A nanobody against Bardet-Biedl syndrome 4 protein

The target was Bardet-Biedl syndrome 4 protein from Aculeata, or possibly one domain of it: MSCVSSCNLGIVFLTTGQPASAAIYLCAAVSAEPKNPTPYLLLGLALKRLDDLEGAERSLTKAHALAPQDPLILINYAVVLDTRGKQANATEILTALNDIMAVVDVDTQISQMAKKLSKKLQREKTEVNTNQELSAAESEERQLSADEV

The starting binder was a nanobody (VHH) of 125 residues: QVQLVESGGGSVQAGGSLRLSCVASGDISSLYAIGWFRQAPGKEREGVAALFLRSRNTYYADSVKGRFTVSLDNAKNTVYLQMNSLKPEDTALYYCAAALRGGGSLTWEEKMHYWGQGTQVTVSA

The predicted pose of the binder on its target:
Amino acid sequence: MSCVSSCNLGIVFLTTGQPASAAIYLCAAVSAEPKNPTPYLLLGLALKRLDDLEGAERSLTKAHALAPQDPLILINYAVVLDTRGKQANATEILTALNDIMAVVDVDTQISQMAKKLSKKLQREKTEVNTNQELSAAESEERQLSADEV
Amino acid sequence: QVQLVESGGGSVQAGGSLRLSCVASGDISSLYAIGWFRQAPGKEREGVAALFLRSRNTYYADSVKGRFTVSLDNAKNTVYLQMNSLKPEDTALYYCAAALRGGGSLTWEEKMHYWGQGTQVTVSA
């Protein structure tokens, strides 16, 4: 079965809610064309649907290495990184996507996803800074109490 | 306020090299990006290469990857486009352009706030 045929079956299985079947055909596609970024992107999406986030990240890491300027790969990679709690890495990838969107027109859905993720990452950064400030204040307060004893 | 002045254009035979310069007057550190665009006769203007000043990321159109390199000399407020292995298809008017900010829904040409006047590059077979 050709890579094109395996990718087409993978897409059909993804859109019909069958990510496990999709992953089987997409694994065949990556074996047939290991330098083609598209099957790696699709496999990452299938694995994400299967809640195999580590596998999704590995597949998207490969897709990104093969096509580092592809906006669709960038947004899906950033989303998986954020979902895995790797907010700093997600922010780096999203910065690259925002830079690319400054010089390349992209599908409106990609730009909307990027905007939504940017807002989510900013809220998470604000919460982390607040917690770090509270923890530093608690440590400072504890130090002062120890000195009085 | 930033003014951009390109130089280094000219005529060269296929396989040759040229280095374009874009000198910025004003504070280059306030810019989000500086890029190179080109317009061949009868074609729409297209982005060629860009340097994103905060992230240090670069962008290259597929048609020039591996042949063109964008770089920055902070001390001279100058962005360079090194063009190697030139082809007749690279013949165009080349523009330097700069953006104050990224993001938004505007097209990338609409995001460019400052434009140079352009410098001609002609590549003969």
């Amino acid at each position: 079965m050709s890579c094109v045929s395996s990718c087409n079956l993978g897409i059909v299985f993804l859109t019909t809610g069958q990510p496990a079947s999709a992953a089987i055909y997409l694994c065949a596609a990556v074996s047939a064309e290991p330098k083609n970024p598209t099957p790696y992107l699709l496999l990452g999406l299938a694995l994400k649907r299967l809640d195999d986030l580590e596998g999704a990240e590995r597949s998207l890491t490969k897709a990104h290495a093969l096509a580092p300027q592809d906006p669709l790969i960038l947004i899906n990679y950033a989303v998986v990184l954020d979902t895995r709690g790797k907010q700093a890495n997600a922010t780096e990838i999203l910065t690259a996507l925002n830079d690319i969107m400054a010089v390349v027109d992209v599908d409106t859905q990609i730009s909307q996803m990027a905007k939504k993720l940017s807002k989510k990452l900013q809220r998470e950064k604000t919460e982390v800074n607040t917690n770090q400030e509270l923890s530093a204040a608690e440590s400072e307060e504890r130090q002062l109490s120890a000195d009085e004893v | 306020q930033v003014q951009l002045v390109e130089s280094g254009g000219g005529s060269v035979q296929a396989g040759g090299s040229l280095r374009l310069s874009c000198v910025a007057s004003g504070d280059i550190s306030s810019l989000y990006a500086i890029g190179w665009f080109r317009q061949a006769p009868g074609k729409e203007r297209e982005g060629v290469a860009a340097l994103f000043l905060r992230s240090r990321n670069t962008y290259y159109a597929d048609s020039v990857k591996g042949r063109f390199t964008v770089s920055l000399d902070n001390a001279k407020n100058t962005v360079y486009l090194q063009m190697n292995s030139l082809k007749p298809e690279d013949t165009a008017l080349y523009y330097c352009a700069a953006a104050l900010r990224g993001g938004g829904s505007l097209t990338w040409e609409e995001k460019m706030h400052y434009w140079g006047q352009g410098t001609q590059v002609t590549v003969s077979a």

The site comprised the target's helical residues Thr95, Ala96, Asn98, Asp99, Ile100, Ala102 and Val103, with Gln69 and Val104 in loops. Numbering here is sequential along each chain and follows no antibody scheme. All structures and binding outcomes were computed predictions, not laboratory measurements.

At the start, binder residues Tyr32, Ser55 and Asn57 hydrogen-bonded to target Asp99. Binder Phe52 lay against target Asp99 and Val103, and binder Trp108 against Ala102 and Val103. Binder Tyr59 rested among target Gln69, Ile100, Val103 and Val104, while the backbone of its framework neighbour Tyr60 hydrogen-bonded to Gln69.

Step 1 made A50W/Y59F in the binder's CDR2 loop, and predicted affinity declined steeply from the starting design. Ala50 had only grazed target Val103, whereas Tyr59 had covered the patch around it. The variant could not be placed on the target with confidence. Tryptophan may have been too bulky, or the tyrosine hydroxyl may have mattered, but the paired mutations could not be judged separately.

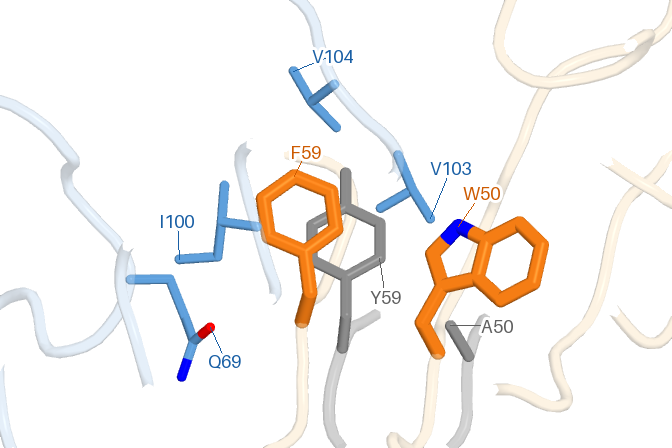
A50W/Y59F is shown with old side chains in gray, new ones in orange, and target Gln69, Ile100, Val103 and Val104 in blue. These views use one predicted model apiece and draw its polar contacts as dashes; the text goes by what most predictions agree on, which may be fewer bonds.

In step 2, F52V was predicted to leave a much poorer binder than the running best, still the starting design. The CDR2 ring had lain across target Asp99 and Val103, and with valine no reliable pose emerged. A short, branched side chain probably could not span that stretch of helix.

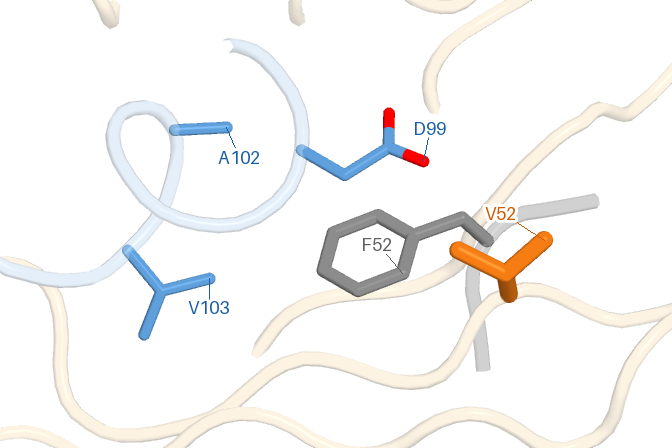
F52V is shown with target Asp99, Ala102 and Val103.

For T107S/E110Q in step 3, modelled binding was higher, and the pair was carried forward. In CDR3, Thr107 had brushed target Asp105, but Ser107 made no lasting contact, and neither did Glu110 or Gln110. The new contact appeared nearby, a hydrogen bond from binder Lys111 to the backbone of target Ala102. Removing a methyl group and a negative charge may have let the loop present its lysine better, though neither mutation could be credited alone.

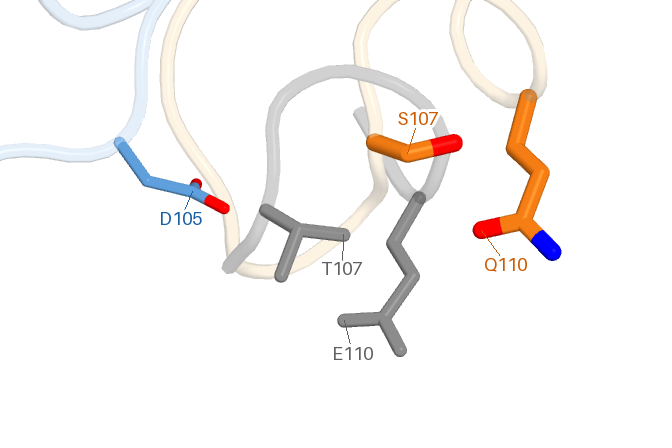
T107S/E110Q is shown with target Asp105.

Step 4 tried S55D, which on this prediction would make binding far weaker. Ser55 in CDR2 had hydrogen-bonded to target Asp99, and the variant had no convincing bound arrangement. A serine hydroxyl can donate a hydrogen bond to a carboxylate. Aspartate normally cannot, and it probably added repulsion between like charges.

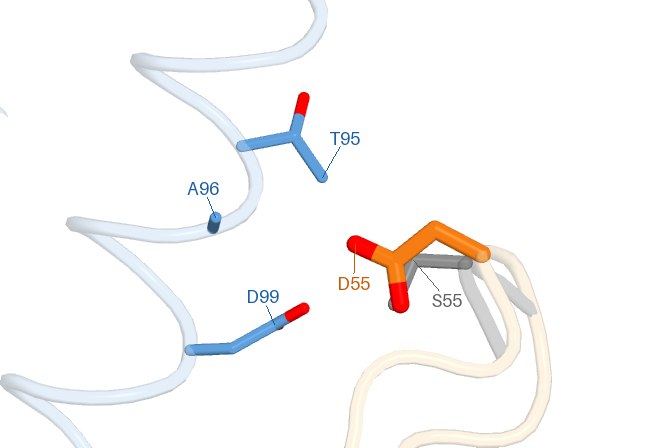
S55D is laid onto the earlier design's pose, beside target Thr95, Ala96 and Asp99.

Step 5, F52L, brought a large decline in computed affinity from the running best. Phe52 had rested on target Asp99 and Val103, and leucine left the binder's placement uncertain. Leucine is hydrophobic and longer than valine, so the two results together suggested that this position needed the breadth or flatness of an aromatic ring.

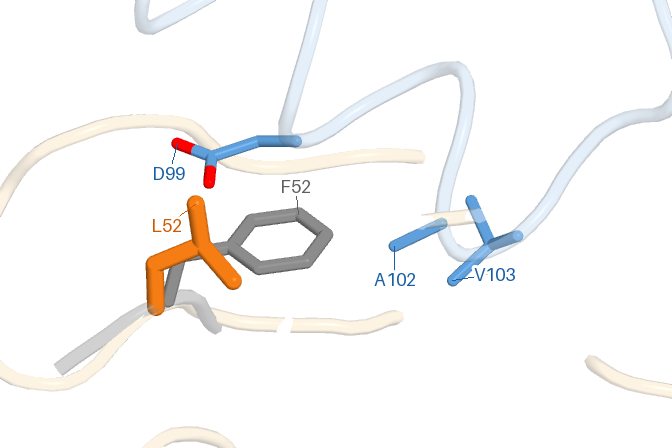
F52L is laid onto the earlier design's pose, beside target Asp99, Ala102 and Val103.

Against the running best, T58S/Y59R in step 6 was predicted to give a far poorer binder. In CDR2, Thr58 had lightly touched target Gln69 and Ile100, while Tyr59 had packed against those residues and both valines. No dependable complex was found afterwards. A flexible, charged arginine seemed ill suited to that largely hydrophobic patch, but this step alone could not separate the mutations.

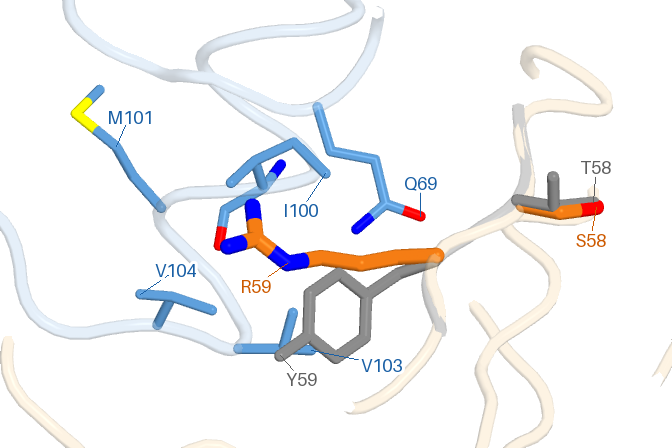
T58S/Y59R is laid onto the earlier design's pose, beside target Gln69, Ile100, Met101, Val103 and Val104.

For T58D in step 7, predicted binding was lower than for the running best. Asp58 skimmed target Gln69 and Ile100 just as threonine had. The losses lay elsewhere, at target Ala102, which no longer had the packing from binder Tyr32 or the hydrogen bond from Lys111 seen in the running best. An added negative charge near an acidic site may have nudged the binder enough to loosen these contacts.

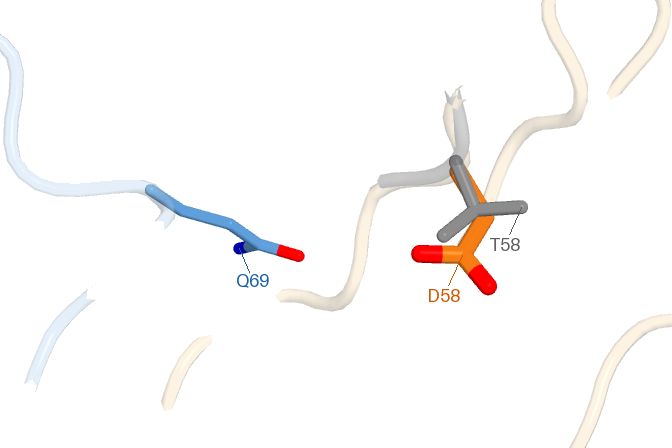
T58D is shown with target Gln69.

Step 8 made T58S alone, which was expected to strengthen binding and joined the running best. Ser58 kept the same faint contact with target Gln69 and Ile100, so the contacts did not explain the gain. The result did clarify step 6: since serine was favorable by itself in the same background, Y59R was the likely cause of that decline.

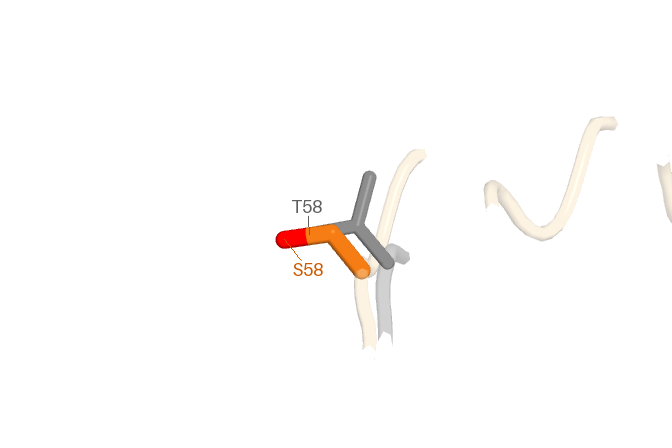
T58S is shown with no target residue close enough to be drawn.

Step 9 introduced G102I in CDR3, and modelled affinity fell far below the running best. Binder Gly102 had scarcely reached target Ala102, and isoleucine packed against it. However, the pose shifted and binder Tyr32 lost its own contact with that alanine. The loop may have needed glycine's small size or backbone freedom, so that the new contact cost more than it supplied.

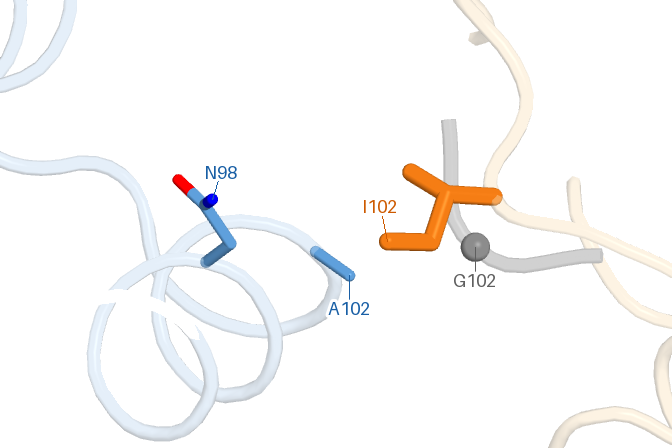
G102I is shown with target Asn98 and Ala102.

In step 10, A33M was predicted to make a better binder, and the variant became the running best. Ala33 in CDR1 had made no consistent contact, whereas Met33 packed against target Val103. Methionine's long, flexible, nonpolar side chain probably filled space that alanine could not reach, joining binder Phe52, Tyr59 and Trp108 around the same valine.

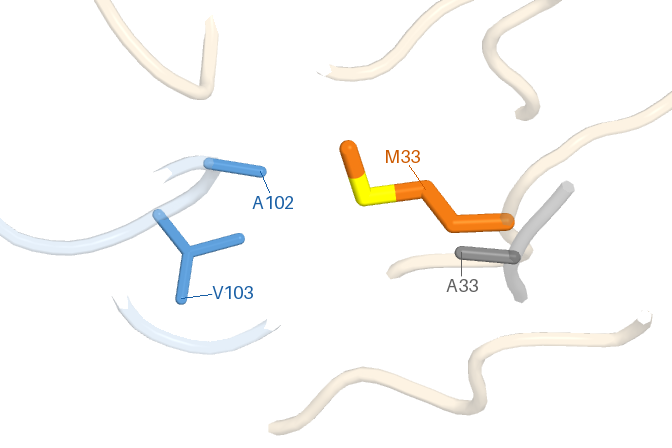
A33M is shown with target Ala102 and Val103.

For Y32P in step 11, computed binding was far lower than for the running best. Tyr32 in CDR1 had both hydrogen-bonded to target Asp99 and leaned on Ala102, and the proline variant found no well-defined position. Proline has neither the hydroxyl nor the reach of tyrosine, and its constrained backbone may also have distorted the loop.

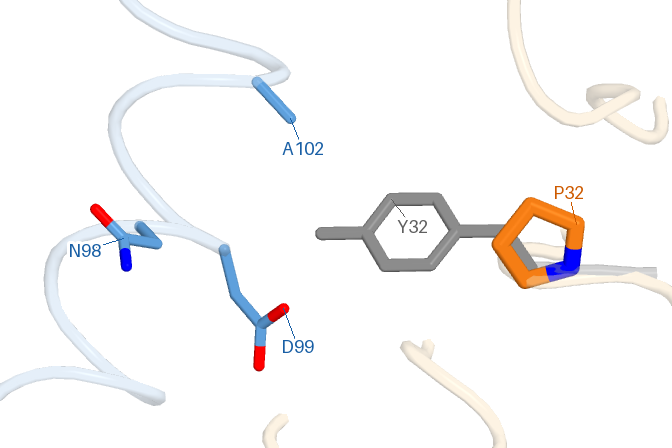
Y32P is laid onto the earlier design's pose, beside target Asn98, Asp99 and Ala102.

Step 12 tested S55V, which by the prediction would weaken binding greatly. Valine removed the hydroxyl that had bonded to target Asp99, and no trustworthy pose remained. Because neutral valine fared badly, as aspartate had, charge repulsion could not be the whole explanation at this position. The shared loss was a small hydrogen-bond donor.

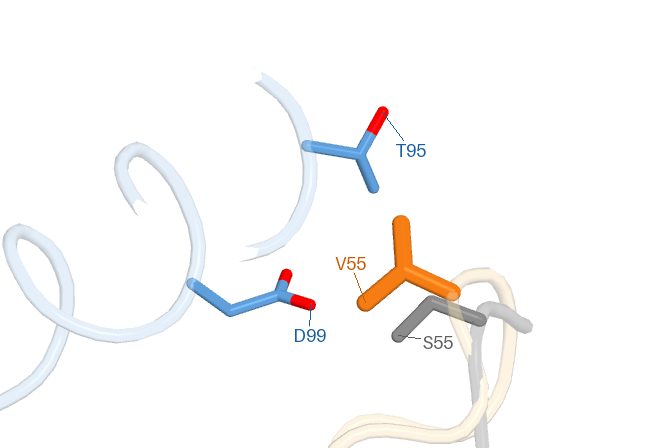
S55V is laid onto the earlier design's pose, beside target Thr95 and Asp99.

With M33R in step 13, predicted affinity dropped sharply from the running best. Met33 had lain against target Val103, and with arginine the binder could not be reliably positioned. Arginine is also long and flexible, but its charged tip was probably costly to bury beside a valine.

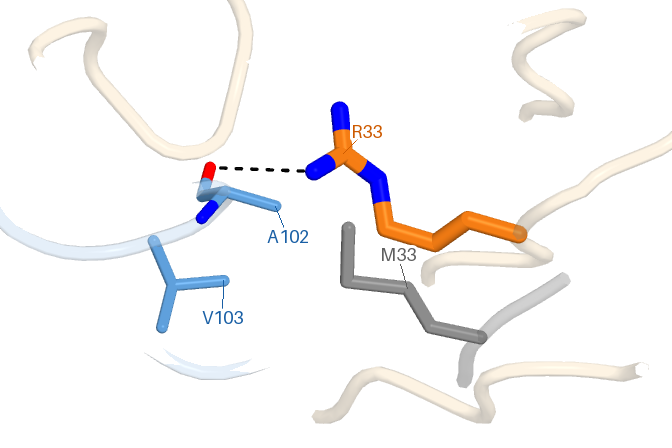
M33R is shown with target Ala102 and Val103.

Against the running best, M33L in step 14 was predicted to leave a poorer binder, though the loss was smaller than with arginine. Methionine's packing against target Val103 dwindled to a glancing touch. Leucine kept the nonpolar chemistry but is shorter and branched, which suggested that reach and shape mattered too.

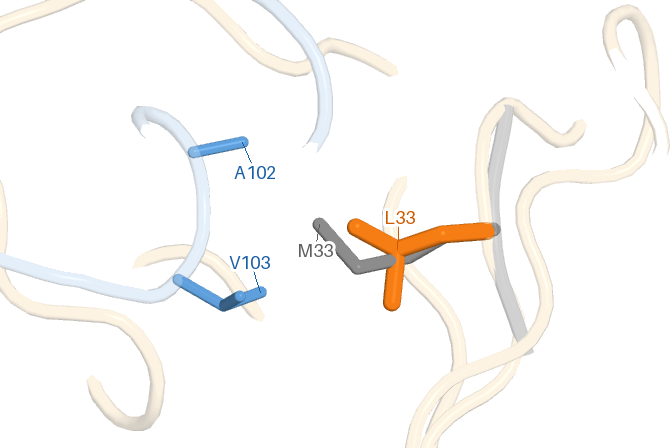
M33L is shown with target Ala102 and Val103.

For Y32I in step 15, modelled binding was much lower than for the running best. Tyrosine's contacts with target Asp99 and Ala102 gave way to an uncertain pose. Isoleucine restricts the backbone less than proline, so the simplest reading of both results was that the ring, its hydroxyl or both were needed.

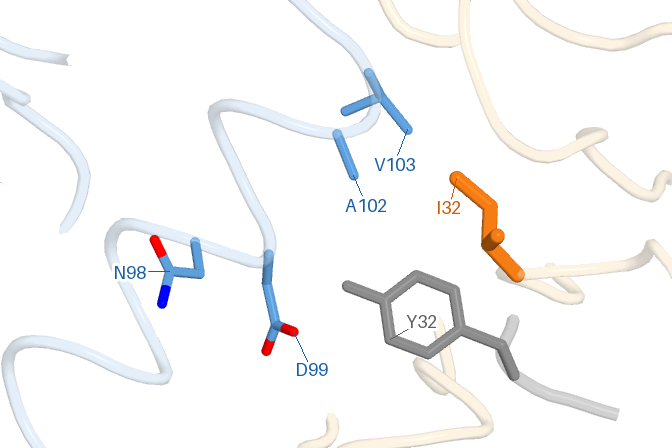
Y32I is shown with target Asn98, Asp99, Ala102 and Val103.

Step 16 made Y59D, which on this prediction would leave binding far weaker than in the running best. Tyr59 had covered target Gln69, Ile100, Val103 and Val104, and the variant yielded no credible complex. As arginine had hinted, this patch appeared to suit a broad, uncharged ring better than a charge of either sign.

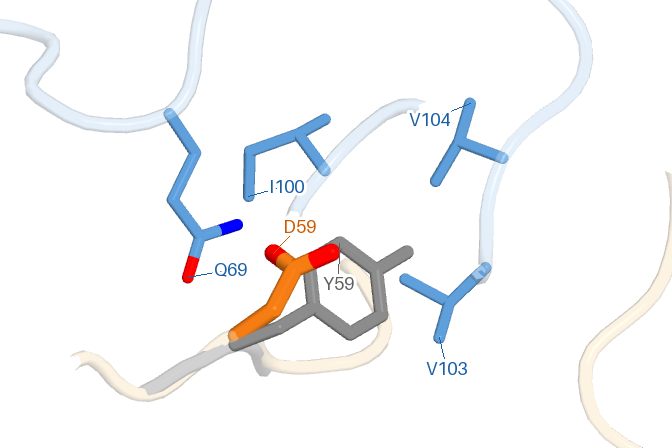
Y59D is laid onto the earlier design's pose, beside target Gln69, Ile100, Val103 and Val104.

The overall best design came from step 10 and carried A33M/T58S/T107S/E110Q. It was predicted to bind far better than the start, although its modelled interface was only moderately confident.

Its sequence was: QVQLVESGGGSVQAGGSLRLSCVASGDISSLYMIGWFRQAPGKEREGVAALFLRSRNSYYADSVKGRFTVSLDNAKNTVYLQMNSLKPEDTALYYCAAALRGGGSLSWEQKMHYWGQGTQVTVSA

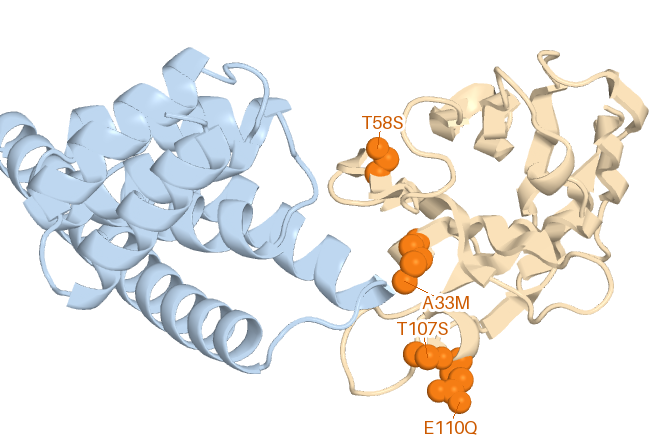
The whole final complex is shown with the target in pale blue, the binder in pale orange, and the side chains that differ from the start as orange spheres.

The predictions favored a binder that offered hydrogen-bond donors to target Asp99 and nonpolar surface to target Val103. Binder Tyr32, Ser55 and Asn57 supplied the donors, with Tyr32 also resting on target Ala102 and Asn57 on Ala96. Around Val103, the favored binder had aromatic rings at Phe52, Tyr59 and Trp108, and a long, unbranched, nonpolar side chain at Met33. Hydrogen bonds from the binder's Tyr60 backbone to target Gln69, and from binder Lys111 to the target's Ala102 backbone, completed the interface. Asn57, Tyr60, Trp108 and Lys111 were never mutated, so their roles rested on modelled contacts alone.

At the binder's margins, the predictions favored Ser58 and the Ser107/Gln110 pair. They disfavored aspartate at binder positions 55 and 58, charge at 33 or 59, loss of the hydroxyl at 55, and a bulky isoleucine in place of Gly102. Most consistently, they favored keeping the aromatic side chains at 32, 52 and 59.